# Tuning a minibinder against a ferritin/DPS domain protein

A helix-borne tyrosine, able to offer either a hydrogen bond or a flat aromatic face, stands out at this site on the target, a ferritin/DPS domain-containing protein from Planctomycetia. The binder was a 78-residue minibinder.

Target sequence: MNNTIDILNRILGIHNASLVAYIKYAEPWVAHGQEEAMALVKDAIEDQERSVKMLGERILDLGGIVQPGAFPLTFTSFHDVSLDYLLNLLLVTQQDDINVIQQCVDSLEADTRDRAIAEEILGNAQAHLETFQEIVAGEAADA

Starting binder: GPVIVDSEEAVYKMVEEELGISPDDLSDENKEELQEFIDEVIEELEENPGKKVVVQLQLLPQFSPDILKLYAYARVVN

A model of the two together, with the target as the first chain:
């Protein structure tokens, strides 16, 4: 169904255009003691790549064309910054992305494979936000 | 767009046609990513005899023509 393919492509494009995905290309300064925090961010990047692969495979299985998207030009301003700076941005941008992904999930027909896939990906994105929030909260307590 | 492949030879032909630049001009990271994808598609063909694989492969610039991102997706079809 073309509407389903469009919705899955929107979720895929959000992931491919996310600040989380961009960190792979704009690795921040990692202060002493932040190595575990950066490792958790890298785990989230890998989880997102798995979600994108799942969406791409499903879109092709439905006979669609994957529309991978592109990073916002404004992300070019995030090179050479601290991990703390990026994490604080991630709290906002990840929530914004989750809100759109939630809308995409709500648009899919209940009790379908495609909604189940989108719900799993939404759950992963929510878990990543919780991880980022815990890192920021822990660093504030240690400061 | 998506391309159907049914043999190792078809995979390499598809890559040559879809890539848009010489493989020698790829970054080391893109070469490694591309070869990993090719190996995965060939493995799917070997594990699923008599079936085909739908492939979508794109190499697109990000903010500079020198910074290229590989978008690669594949799925086994009957």
């Amino acid at each position: 169904m073309n509407n389903t393919i469009d919705i899955l492509n929107r979720i895929l494009g959000i992931h491919n255009a996310s600040l989380v995905a961009y960190i792979k290309y704009a690795e921040p300064w990692v202060a002493h003691g932040q190595e575990e925090a950066m490792a958790l961010v890298k785990d989230a990047i890998e989880d997102q790549e798995r979600s994108v692969k799942m969406l791409g495979e499903r879109i092709l299985d439905l006979g669609g064309i994957v529309q991978p998207g592109a990073f916002p030009l404004t992300f070019t301003s995030f090179h050479d910054v601290s991990l703390d700076y990026l994490l604080n941005l991630l709290l906002v941008t990840q929530q914004d992305d989750i809100n759109v992904i939630q809308q995409c999930v709500d648009s899919l027909e209940a009790d379908t494979r495609d909604r189940a896939i989108a719900e799993e990906i939404l759950g992963n994105a929510q878990a990543h936000l919780e991880t980022f929030q815990e890192i920021v909260a822990g660093e504030a307590a240690d400061a | 767009g998506p391309v159907i492949v049914d043999s190792e030879e078809a995979v390499y032909k598809m890559v040559e046609e879809e890539l848009g630049i010489s493989p020698d001009d790829l970054s080391d990271e893109n070469k490694e990513e591309l070869q990993e994808f090719i190996d995965e598609v060939i493995e799917e063909l070997e594990e699923n005899p008599g079936k085909k694989v739908v492939v979508q492969l794109q190499l697109l610039p990000q903010f500079s023509p020198d910074i290229l991102k590989l978008y690669a997706y594949a799925r086994v079809v009957n």

That tyrosine, target Y25, began hydrogen-bonded to binder K69, while other side chains on the binder's second and third strands covered target L60, V66 and P68. Each step applied mutations to the running best. All structures and outcomes here were computed from predicted complexes and their interfaces, not measured.

## Step 1: E40L, Q56F, K69W

Binder Q56, on strand 2, lay against target V66 and hydrogen-bonded to its backbone. K69, on strand 3, bonded to target Y25, and E40, on helix 2, had no consistent partner. The predicted binding outcome, compared with the start, was a large loss.

The variant could not be placed reliably on the target. Losing the hydrogen bonds or adding bulky rings may have been responsible, but the mutations could not be judged separately.

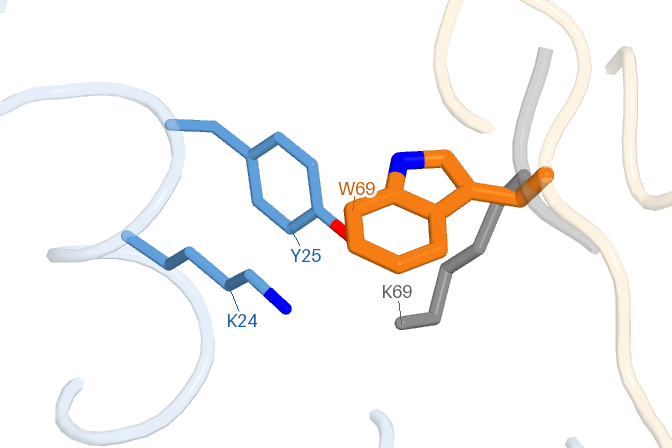
K69W near target K24 and Y25, overlaid on the earlier pose, with the old side chain gray, the new one orange and target residues blue. In every panel, a dashed line is a polar contact in that particular model; only those that persist from model to model count as bonds in the text.

## Step 2: P2Y, R75L

Binder P2, in a loop, rested on target L60 and I65. R75, on strand 3, ran along target E57, L60 and D61 and formed a salt bridge with D61. In the model, these mutations made the binder far less sticky toward the target.

No trustworthy binding arrangement emerged. Leucine cannot pair with an acidic patch, and tyrosine may not fit where a compact proline did.

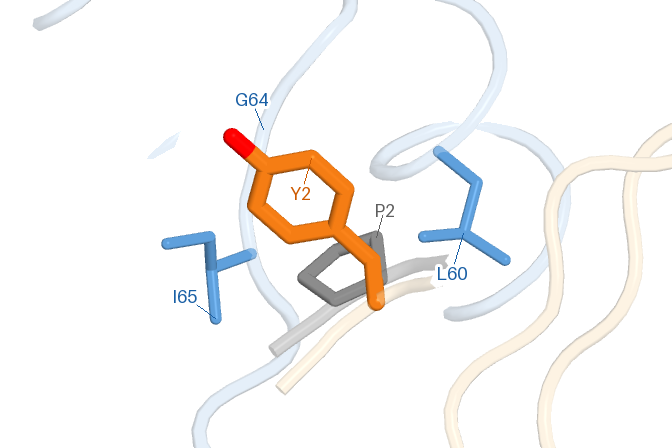
P2Y overlaid on the earlier pose, beside target L60, G64 and I65.

## Step 3: E40W, Q56W, K69I, A74K

Binder Q56 and K69 still bonded to target V66 and Y25, E40 lacked a steady partner, and A74, on strand 3, grazed target E57 and L60. Predicted affinity fell steeply relative to the running best.

The docking was again uncertain. As in step 1, nonpolar side chains replaced the hydrogen-bonding pair, suggesting a shared cause.

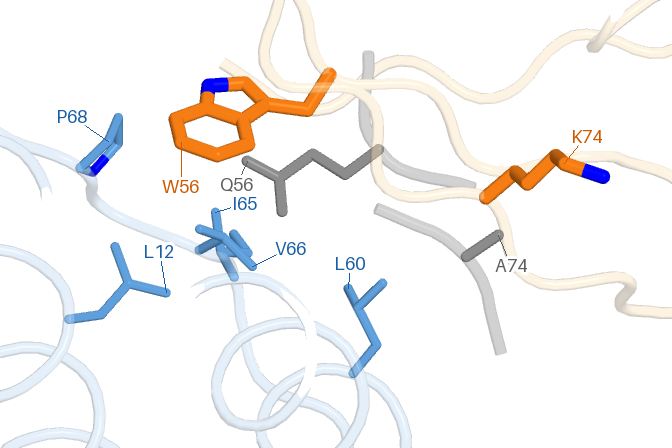
Q56W and A74K with target L12, L60, I65, V66 and P68.

## Step 4: A72G, Y73F

On strand 3, binder Y73 hydrogen-bonded to target N16 and sat against V52, G56 and V66. Its neighbor A72 made no lasting contact. The computed outcome for binding was a gain, and this became the running best.

F73 lost the hydrogen bond, kept the other contacts and reached target L12, while G72 stayed unengaged. A purely nonpolar ring plausibly suited this greasy patch, although the glycine may have contributed.

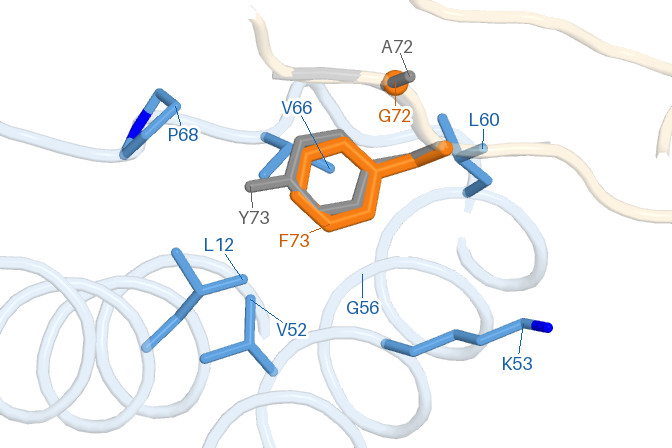
Y73F and A72G with target residues including L12, V52, G56 and V66.

## Step 5: E33L, F73G

Binder F73 now covered target L12, V52, G56 and V66, and E33, on helix 2, brushed target K24. The mutations left the modelled binder much less sticky.

It found no dependable position. Target G56 has no side chain and leaves room for a ring, so a glycine facing it probably left a void.

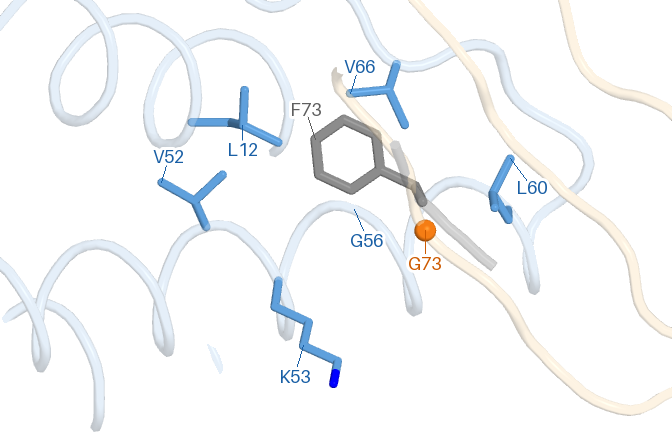
F73G overlaid on the earlier pose, near target L12, V52, G56 and V66.

## Step 6: E40D, F73L

In the running best, binder E40 formed a salt bridge with target K53, close to the like-charged E57, and binder F73 filled its nonpolar patch. Expected affinity fell for this variant.

D40 had no stable contact, and L73 touched target G56 and L60 but missed L12, V52 and V66. Both replacements kept the original's general chemistry, so insufficient reach was a likely problem at either position.

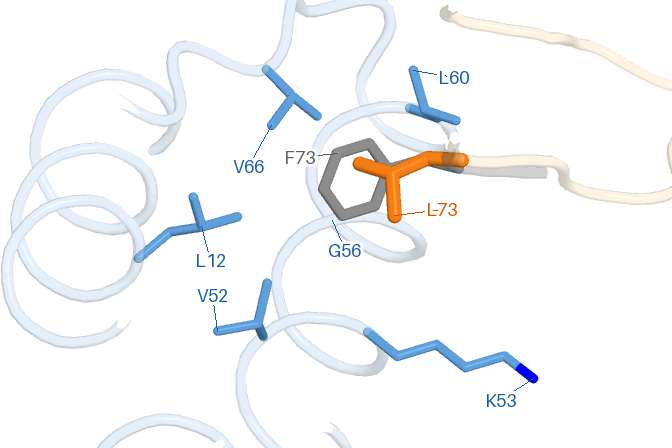
F73L with target L12, V52, K53, G56, L60 and V66.

## Step 7: E33W, Q56I

Binder E33 only skimmed target K24, whereas Q56 held the backbone of target V66. Against the running best, the prediction was a heavy loss in binding.

The complex was too uncertain to read contacts from. Isoleucine could sit beside a valine, but its side chain cannot hydrogen-bond to a backbone. The tryptophan may also have interfered.

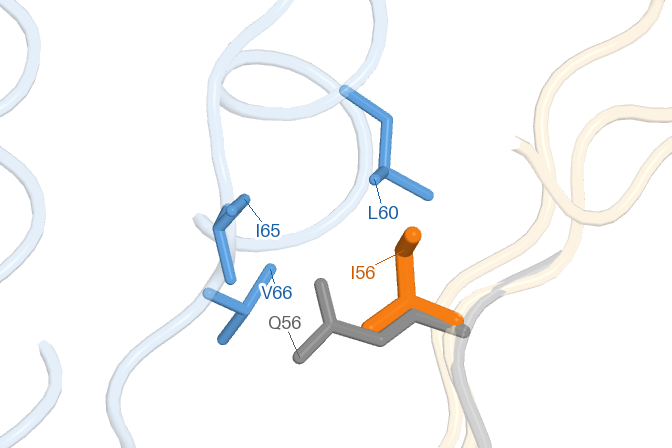
Q56I overlaid on the earlier pose, beside target L60, I65 and V66.

## Step 8: E40Q, V54I, Q56K

Binder E40 paired with target K53, V54 on strand 2 leaned on target L60, and Q56 bonded to target V66. The mutations made the binder far less sticky in the prediction.

No clear placement resulted. Lysine is polar but lacks the glutamine amide's combination of donor and acceptor. The neutralized E40 and enlarged V54 were also possible culprits.

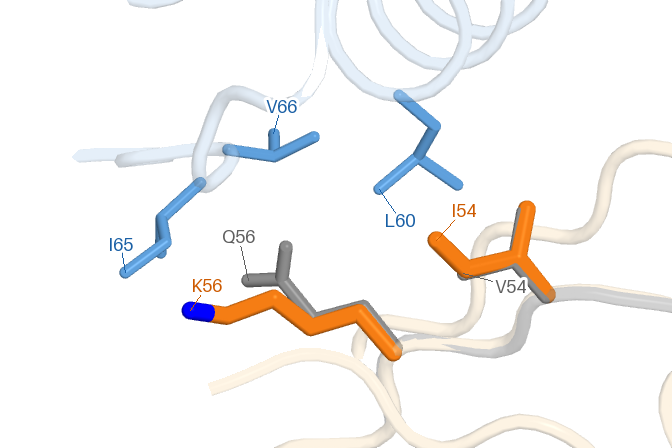
Q56K and V54I overlaid on the earlier pose, with target L60, I65 and V66.

## Step 9: Q62M

Binder Q62, in the loop between strands 2 and 3, hydrogen-bonded to the backbone of target F71. Predicted affinity rose, and the mutation was carried forward.

M62 nestled against target Y25 and F71, with a hydrogen bond between its own backbone and that of F71. Binder Y71 also gained a hydrogen bond to target N16. This lone mutation earned the credit, probably because flexible, nonpolar methionine molds well to aromatic rings.

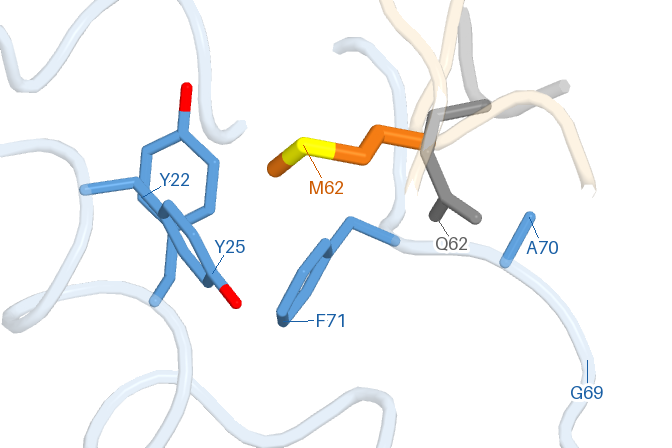
Q62M with target Y22, Y25, G69, A70 and F71.

## Step 10: Y71L

Binder Y71, on strand 3, contacted target N16 and P68 and hydrogen-bonded to N16. The computed binding outcome was a wash, so the running best stood.

L71 kept only target P68. Elsewhere, binder M62 and K69 lost their hydrogen bonds, Q58 settled against target P68, and F63 traded target L73 for H79. These shifts may have roughly cancelled.

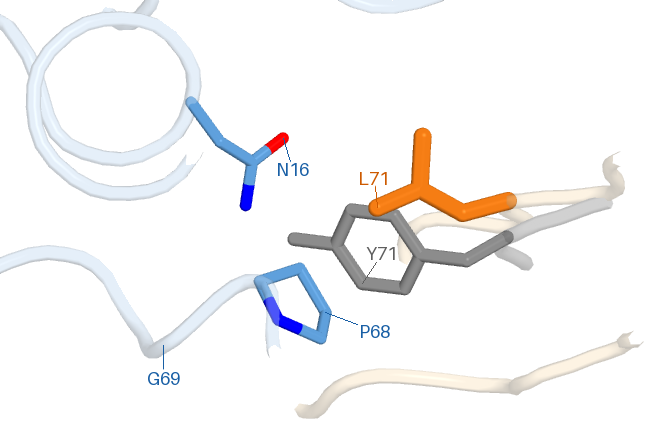
Y71L with target N16, P68 and G69.

## Step 11: Q56V, K69M

Binder Q56 bonded to the target V66 backbone, while K69 both lay along and hydrogen-bonded to target Y25. Modelled stickiness dropped sharply with this pair.

The binder's position became unreliable. Both mutations removed a hydrogen-bonding group, and this step alone could not show which mattered.

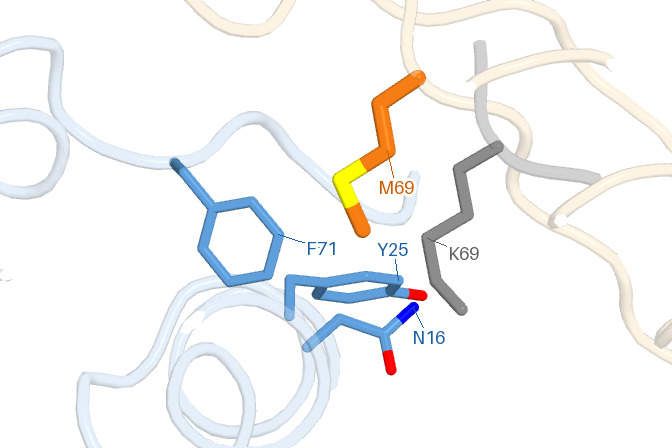
K69M with target N16, Y25 and F71.

## Step 12: K69M, G72A

Binder K69 again started against target Y25, and G72 had no regular partner. Computed affinity rose over the running best, and both mutations were kept.

M69 lay against target Y25 and F71, and A72 made no steady contact. Binder F63 gained target P72, although binder L60 loosened from target P68 and binder M62 and Y71 lost their hydrogen bonds. Methionine again seemed to suit the aromatic patch. Its presence here pointed to Q56V as the trouble in step 11, with the caveat that position 72 also differed.

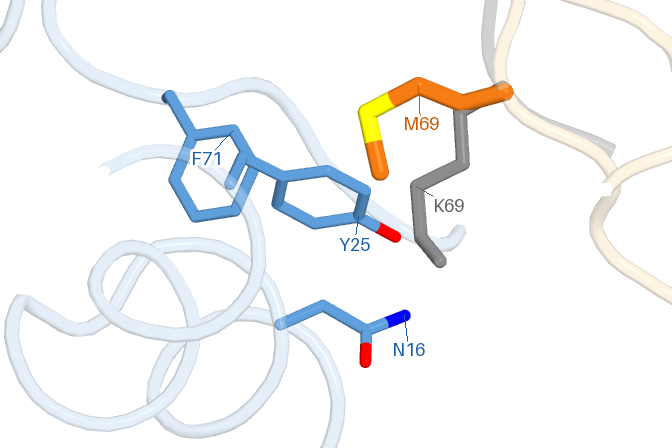
K69M beside target N16, Y25 and F71.

## Step 13: S64G

Binder S64 shared a loop with M62 and F63 but had no persistent target contact. The predicted result was a large loss of binding.

No convincing complex formed, and the contacts did not explain why. Glycine may have loosened the loop that presents those neighbors.

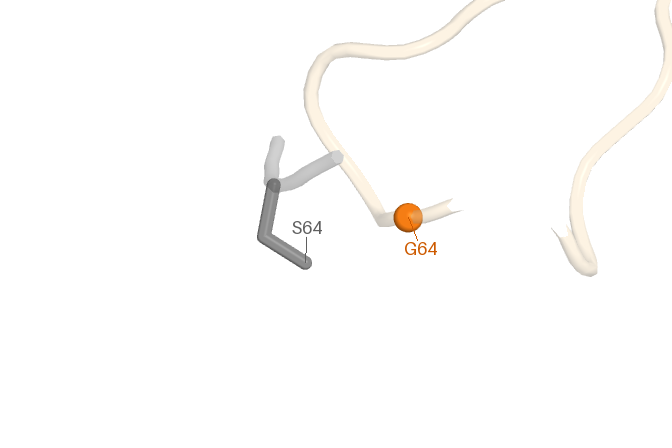
S64G overlaid on the earlier pose, with no target residue near enough to draw.

## Step 14: Q58I, L60I, L68Y, Y71Q

On strand 2, binder Q58 grazed target V66 and P68, and binder L60 grazed P68. On strand 3, L68 was unengaged and Y71 rested on target P68. Together the mutations made the binder stickier in the model, giving a new running best.

Both isoleucines seated against target P68, with I58 also meeting V66. Q71 hydrogen-bonded to target N16, and Y68 brushed target Y25. Binder E29 gained a salt bridge with target K24, F63 moved from target P72 and L73 to Y25 and A26, and M69 left target F71. Isoleucine favors strands and plausibly suited this nonpolar loop, but no mutation was isolated.

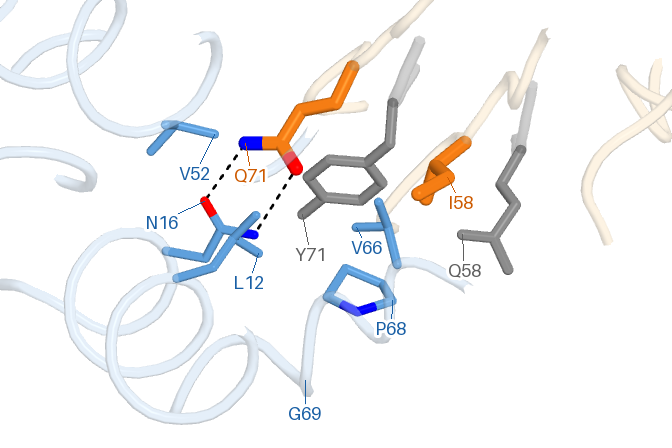
Y71Q and Q58I with target residues including N16, V66 and P68.

## Step 15: Q56D, M62V, Y68I, Q71I

Binder Q56 and Q71 hydrogen-bonded to target V66 and N16, respectively. M62 sat on target Y25 and F71, and Y68 lightly touched Y25. Expected affinity fell far below the running best.

D56 lost target V66 and touched target L60 instead, and I71 made only glancing contacts. V62 still met the aromatic patch, and I68 still skimmed Y25. Binder P2 and V54 lost target I65 and L60, respectively. The missing hydrogen bonds were a likely cause, perhaps by letting the strands shift.

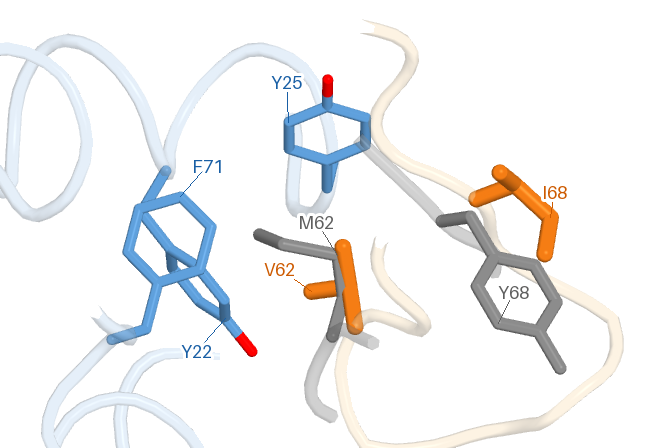
M62V and Y68I with target Y22, Y25 and F71.

## Step 16: E47D, D66G, A72G

Binder E47, on helix 2, and D66, in a loop, had no stable target partners. The A72 backbone by now hydrogen-bonded to target K53. The predicted outcome was a gain in binding, and all three were retained.

G72 kept that bond, D47 and G66 stayed unengaged, and binder E29 lost its salt bridge with target K24. These contacts did not account for the improvement.

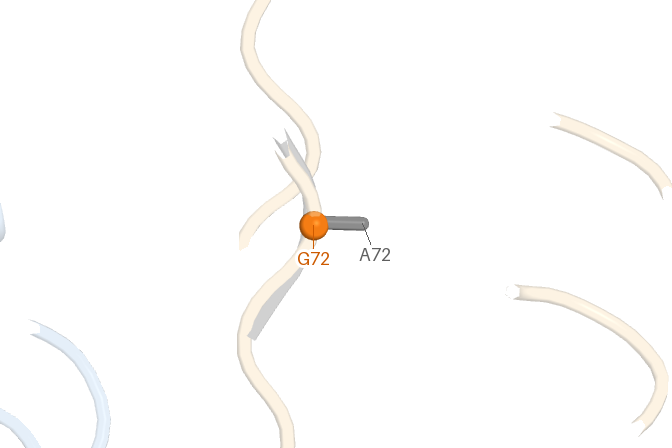
A72G, with no target residue close enough to draw.

## The final design and what the target wants

The step 16 design was the overall best, predicted to bind far better than the start. It carried E47D, Q58I, L60I, Q62M, D66G, L68Y, K69M, Y71Q, A72G and Y73F.

Final binder: GPVIVDSEEAVYKMVEEELGISPDDLSDENKEELQEFIDEVIEELEDNPGKKVVVQLILIPMFSPGIYMLQGFARVVN

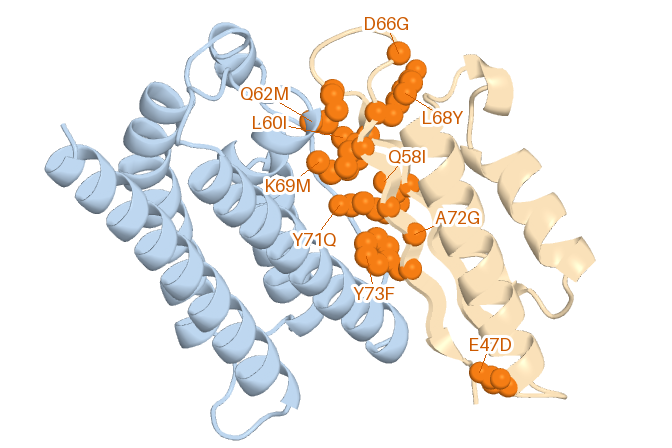
The whole final complex, with the target pale blue, the binder pale orange and side chains that differ from the start as orange spheres.

The predictions favored nonpolar side chains matched to each patch. Binder F73 covered the target helix around G56, I58 and I60 met target P68, and M62, F63 and M69 surrounded target Y25. Of the mutations involved, only Q62M proved helpful on its own.

They also favored well-placed polar groups, above all binder Q56 facing the target V66 backbone. Every variant replacing it fared far worse, though each carried other mutations. Binder Q71 bonded to target N16, although leucine had been tolerated at that position earlier. Binder E33, E40 and R75 formed salt bridges with target K24, K53 and D61, respectively.

The predictions argued against replacing Q56, shrinking F73, making P2Y and R75L together, or putting glycine at binder position 64, which mattered despite having no steady contact with the target.